A minibinder for a Clavibacter ABC transporter ATP-binding protein

The starting design, a 79-residue minibinder, sat with its second and third strands hydrogen-bonded to strands of the target, an ABC transporter ATP-binding protein from Clavibacter. Its first strand lay against target helices, and its own helices covered hydrophobic side chains of the target's sheet.

Target sequence: MPQDPGASLEPRMTVRQLIREPLRRLDVPGDHAAIVARALDDVGLAASLADRRPRELSGGQAQRVALARAIATSPGILLADEPVSGVDLPLRDRIIELLGDLVRERGLGLVLVSHDLDAVARLCGRSVVLAGGRIVEEGPTGRLLADPAHPATRELADAVPRLPGALTA

Starting design: QVPLQAWVHVDGGDGNGDDRRFVLGVRLDDDDDLDDEELERYAKQIVEIIRRISGPNTRIAIISFDPNFARYLARFLRR

Folding the sequences together gives this model.
Amino acid sequence: MPQDPGASLEPRMTVRQLIREPLRRLDVPGDHAAIVARALDDVGLAASLADRRPRELSGGQAQRVALARAIATSPGILLADEPVSGVDLPLRDRIIELLGDLVRERGLGLVLVSHDLDAVARLCGRSVVLAGGRIVEEGPTGRLLADPAHPATRELADAVPRLPGALTA
Amino acid sequence: QVPLQAWVHVDGGDGNGDDRRFVLGVRLDDDDDLDDEELERYAKQIVEIIRRISGPNTRIAIISFDPNFARYLARFLRR
């Protein structure tokens, strides 16, 4: 029923308010102040940032706030759609590392939608390859990269610069 | 740009808890101009994967830069 409140980080809200907003909306039980503090810690942000507004954050800090906001509700599964698309390589690596840390720290399931197979290989043990809205191949990620069966999978595997899959086919 | 977020509760998941970590749906669409029918097909496949790995009473947090895709995912997950 409610509209999608995650359209953007509301520029007038503080980080504390942004993370607490879904806790209020979804009627999450417990001490919201403690939940906000835990979420900030989990994404590696200092507690002192809680009173900042989005304009006062770096791009990397803003992404960490968005992740803190998403996980504060204690979800069982995080679905991340192209989380590293269009970002520079240093920030990309930090986001991949952060997602991995969150999965381990909170025991999250992760559904990563991405065409970046290096990110996929670092975060995911199994992969499902979609082409044209259809599943064309699935299995252990390492096998799909090393021995792709479908042309679409091979194209993805060939785009990863450090994988020997094209040479072993 | 800041990603869109949604939270969806799945009541009827009968998933295998052991497989819910690191399950991936890889999208091979080099064309960013998916029409609504294609987006719907992708979303249905992702929802099927999520239902396979979800246990009962599971909250899904969705982060996406594509507001239509996020809405389709949330809609199909909310049964």

All structures here were modelled, so every effect on binding is a prediction rather than a measurement. Mutations always refer to the binder, and the baseline is the best design up to that point.

1. The first candidate was L24F+S64D+L73K. Binder L24 had packed against target V120 and S127, S64 had hydrogen-bonded to target D81, and L73 had rested on target L79. It ranked far worse and could not be placed reliably. An aspartate facing an aspartate and a lysine facing a leucine are both plausible causes.

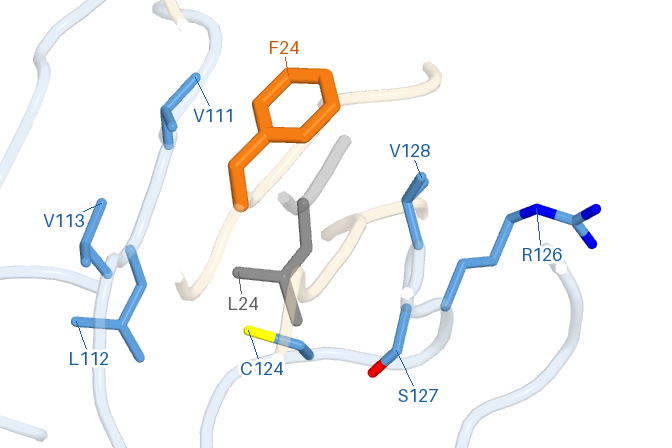
L24F near target R126, S127 and V128, with the old side chain gray, the new one orange and target residues blue. The close-ups each come from a single predicted structure, whose polar contacts are dashed; some don't hold up in repeat predictions, and the text doesn't count them.

2. In L28Y+I63K+A70V, L28 had touched target A131, A152 and L156, I63 had touched target L67, A70 and L78, and binder A70 had no steady partner. The ranking hardly moved, so the baseline stayed. Y28 and K63 hydrogen-bonded to target E155 and Q63, respectively, perhaps offsetting the contacts that binder Q5 lost.

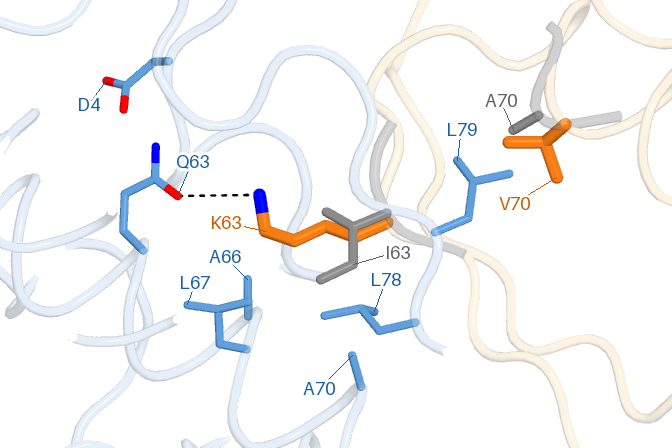
I63K and A70V near target Q63, A66, L67 and L78.

3. Next came W7L+F22V+A61M. W7 had nestled among target P22, L26, R69, A70 and T73, hydrogen-bonding to the last two. F22 had paired with the backbone of target G125, and A61 had packed on target A70 and P75. The combination was predicted to weaken binding. L7 held no steady contact, while M61 reached target T73 and L78. Losing the indole probably mattered, though methionine may also have crowded the site.

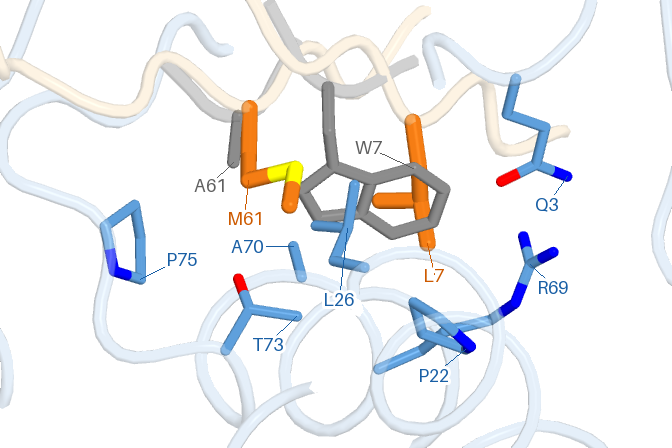
A61M and W7L near target P22, L26, A70 and T73.

4. L4S+V26I+I63M changed residues that had touched target A7, the backbone of target L130, and target L67, A70 and L78, respectively. This candidate ranked better and became the baseline. S4 and I26 only grazed the target, but M63 kept the isoleucine's contacts and added target A66. A flexible hydrophobic chain may fit that helix face better, although its contribution was not isolated.

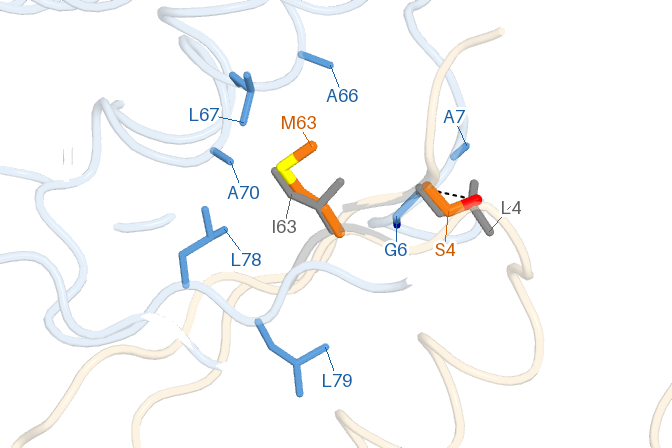
I63M and L4S near target A7, A66, L67 and L78.

5. For S4M+R21Y+F69A, the old S4 had brushed target G6 and A7, R21 had brushed target L110, and F69 had packed on target D81. A large destabilization of the complex was predicted. The binder shifted, and none of the new residues held a contact. Removing the F69 ring may have undermined the pose.

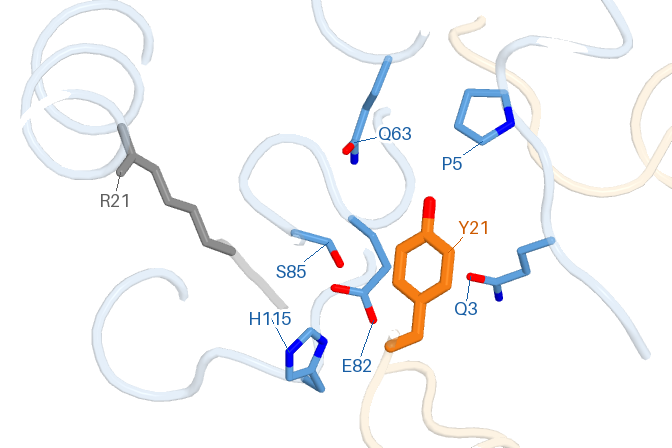
R21Y near target Q63, E82 and S85, with the old binder laid onto the new pose.

6. Q5Y+V23Y+A61L replaced a glutamine hydrogen-bonded to target A66 and R69, a valine at the fringe of the target's sheet, and the alanine against target A70 and P75. The candidate ranked far worse. Y5 lost the bond to target R69, L61 reached target L78, and binder W7 lost both hydrogen bonds. Extra bulk at 5 or 61 may have dislodged the tryptophan.

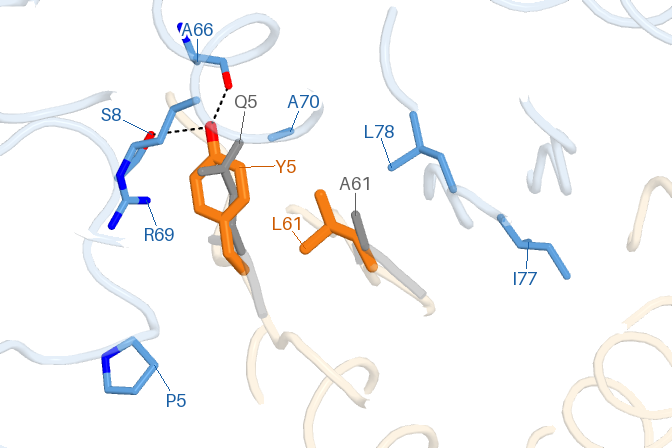
Q5Y and A61L near target A66, R69, A70 and L78.

7. Before P3F+R27I+F65R, P3 had rested on target A66, while R27 only skimmed target S114, H115, L130 and L156, and F65 target Q63, D81 and E82. The change was predicted to boost binding and was carried forward. F3 packed on target Q63 and P83, and R65 hydrogen-bonded to the backbone of target E82 and P83. I27 packed against target L117, V120, S127 and V129 and paired with target V128 and L130, taking over contacts that earlier residues of its strand had made at the start. The strand had apparently changed register, placing isoleucine in a hydrophobic site ill suited to arginine.

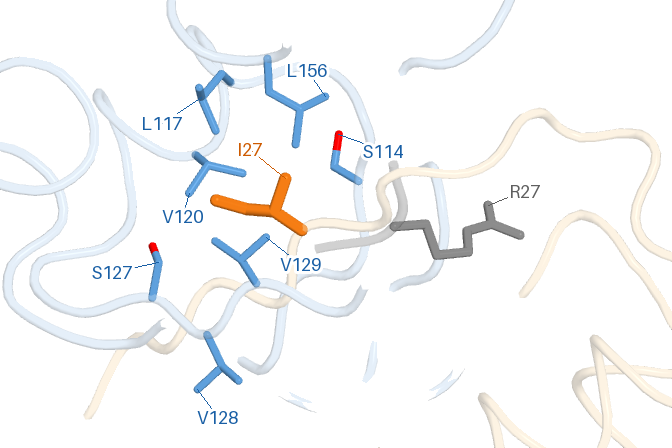
R27I near target L117, V120, S127 and V129, with the old binder laid onto the new pose.

8. With Q1S+R41E+I60V, the outgoing Q1 had grazed target S8 and L9, R41 had grazed target G132 and G133, and I60 had packed on target I77. These mutations were predicted to be advantageous and joined the baseline. S1 had no steady partner, E41 packed on target G133, and V60 kept target I77. Glutamate may suit the vicinity of target R134 better than arginine, but the contacts explain little.

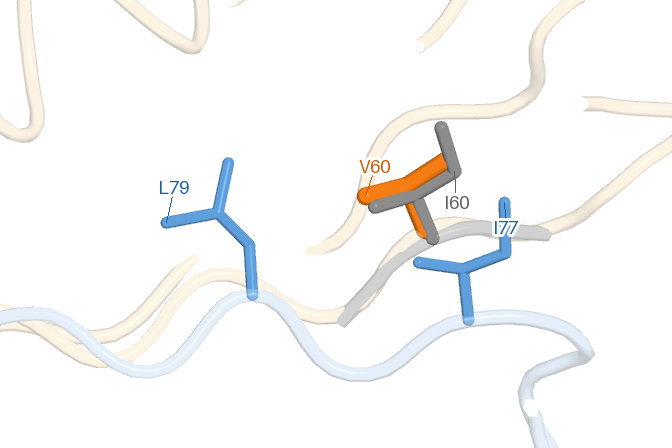
I60V beside target I77 and L79.

9. L24V+L28T+I62V shortened three side chains. L24 had been packing on target R126 and S127, L28 on target V113, H115 and L130, and I62 had just reached target L79. Predicted binding weakened sharply. V24 kept only backbone bonds, T28 lost target V113 and H115, V62 remained marginal, and the binder's N-terminal pairing loosened. A polar threonine may be a poor cover for the patch under position 28.

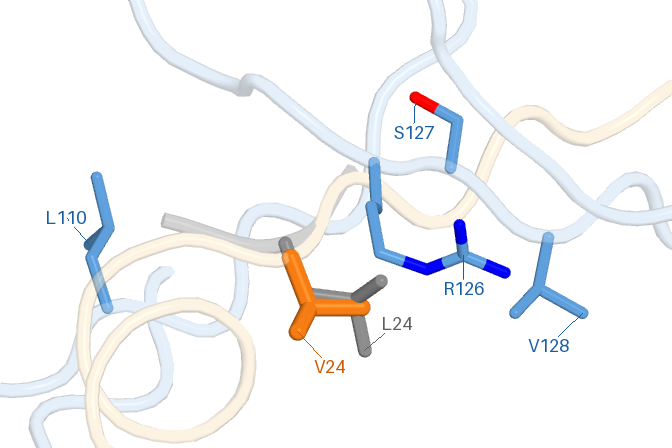
L24V near target L110, R126 and S127.

10. W7F+A61M+R71L altered the tryptophan on the target helices, the alanine against target A70 and P75, and an arginine lying on target P5. The result ranked worse. F7 touched only target L26, M61 added target L78, and L71 had no steady contact. Phenylalanine lacks the indole's breadth and hydrogen-bond donor, but A61M again accompanied the tryptophan's removal, so either could be responsible.

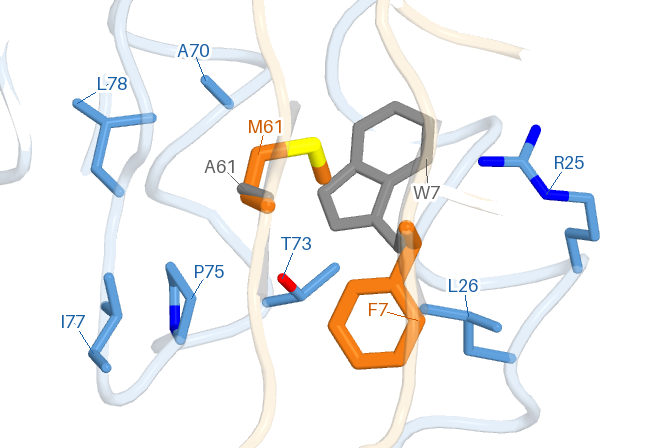
A61M and W7F near target L26, A70, T73 and P75.

11. In R20G+F22V+Y42I, R20 had paired with the backbone of target G109, F22 had packed on target I77 and G109, and Y42 on target L130 and G133. The set was predicted to be tolerated, without gain, and was not kept. G20 and I42 made only glancing contacts, while V22 retained the backbone bond to target L110. These side chains therefore seem dispensable.

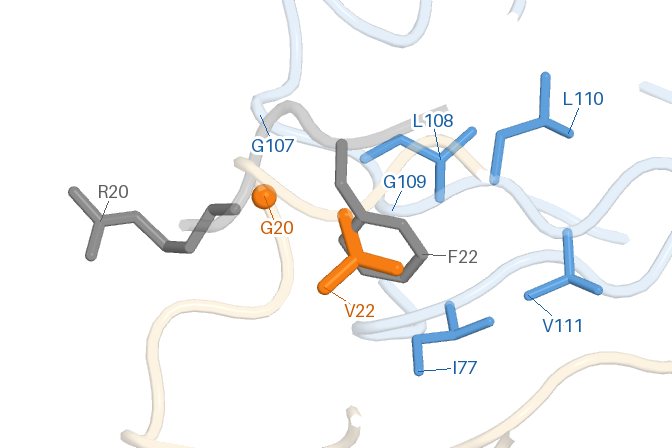
R20G and F22V near target I77, G109 and L110.

12. F22V+L24I+S64T affected the packing of F22 on target I77 and G109, that of L24 on target R126 and S127, and the hydrogen bond from S64 to target D81. It was predicted to diminish binding. V22 and I24 retained only backbone bonds, and T64 touched target D81 without hydrogen-bonding. Since F22V had just been tolerated, the lost bond or branching at 24 seems the likelier cause.

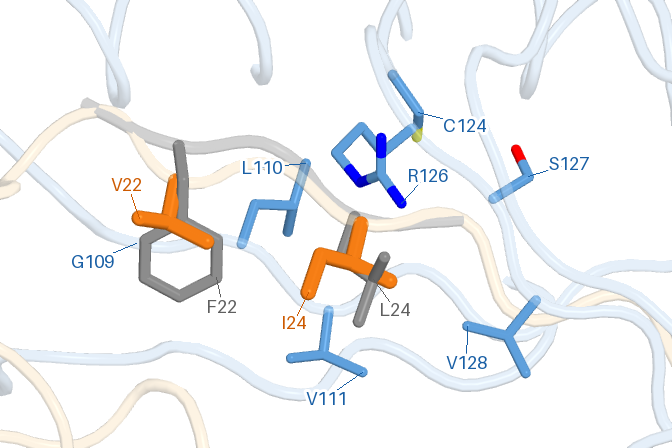
L24I and F22V near target L110, R126 and S127.

13. L24G+S54A+R59I removed the leucine on target R126 and S127, a serine grazing target I77, and an arginine spanning target L26, T73 and P75. The candidate ranked level with the baseline, which was retained. G24 and I59 preserved their strand pairing, I59 still packed on target P75, and A54 remained peripheral. Backbone bonds seem to matter most at 24 and 59, so lost leucine packing alone hardly explains the earlier declines.

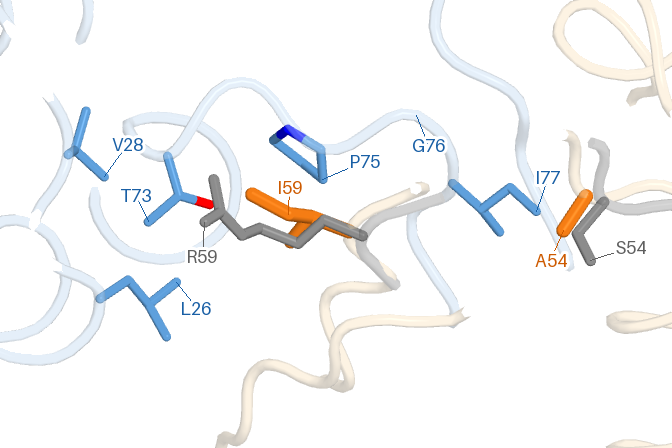
R59I and S54A near target L26, T73, P75 and I77.

14. In L24F+I62V+L73A, L24 had also been paired with the backbone of target L110 and L112, while I62 had grazed target L79 and L73 had packed on it. The mutations were predicted to be damaging. F24 kept its packing but lost the pairing, and V62 gained contact with target L79 as A73 withdrew. The ring may have pushed the strands apart, though a thinner hydrophobic core could also contribute.

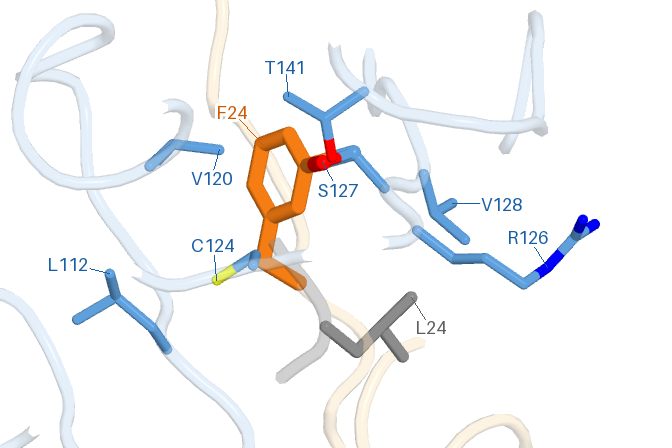
L24F near target L112, R126 and S127, with the old binder laid onto the new pose.

15. R21Y+D29S+Y42Q changed an arginine brushing target V103 and L108, an aspartate against target L130 and A131, and the tyrosine on target L130 and G133. Predicted binding was essentially unchanged, and the baseline stood. Y21 held no contact, S29 added a hydrogen bond to target L130 and reached target L156, and Q42 gained a backbone bond to target G133. Small losses elsewhere may have cancelled these gains.

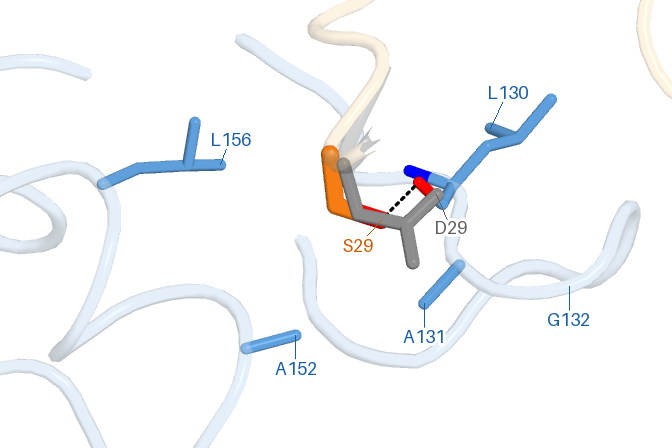
D29S near target L130, A131 and L156.

The best design overall was candidate 8, carrying Q1S+P3F+L4S+V26I+R27I+R41E+I60V+I63M+F65R. It ranked far better than the start, with a confidently modelled interface.

Final design: SVFSQAWVHVDGGDGNGDDRRFVLGIILDDDDDLDDEELEEYAKQIVEIIRRISGPNTRVAIMSRDPNFARYLARFLRR

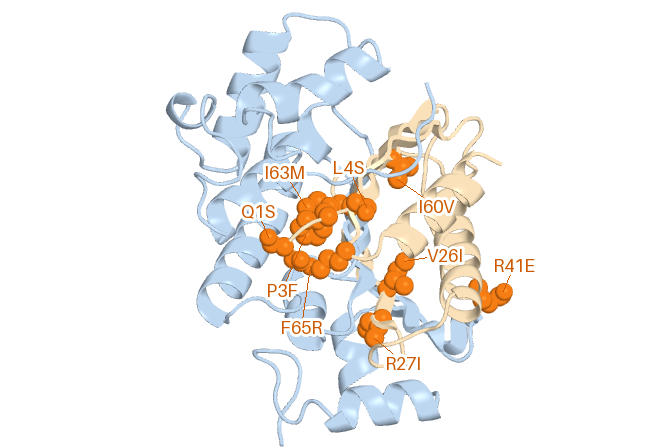
The final complex, target pale blue and binder pale orange, with side chains that differ from the start as orange spheres.

The predictions favor a binder that completes the target's sheet, pairing residues 22–29 with target L110–S114 and R126–L130, and residues 59–63 with target G76–D81. Binder positions 26–28 should be hydrophobic, notably isoleucine at 27 against target L117, V120 and V129. On the target's helices, the favored set is binder Q5, W7, a small A61 and a flexible M63. Around target D81–P83 it is binder F3, S64, R65 and F69, with binder I62 and L73 retained near target L79. Binder positions 20, 22, 42 and 59 look permissive. Because mutations came in groups, the cautions are inferences: avoid replacing W7, enlarging A61, putting aromatic or beta-branched residues at 24, setting an acid against target D81, or trading hydrophobic cover on the sheet for polar side chains.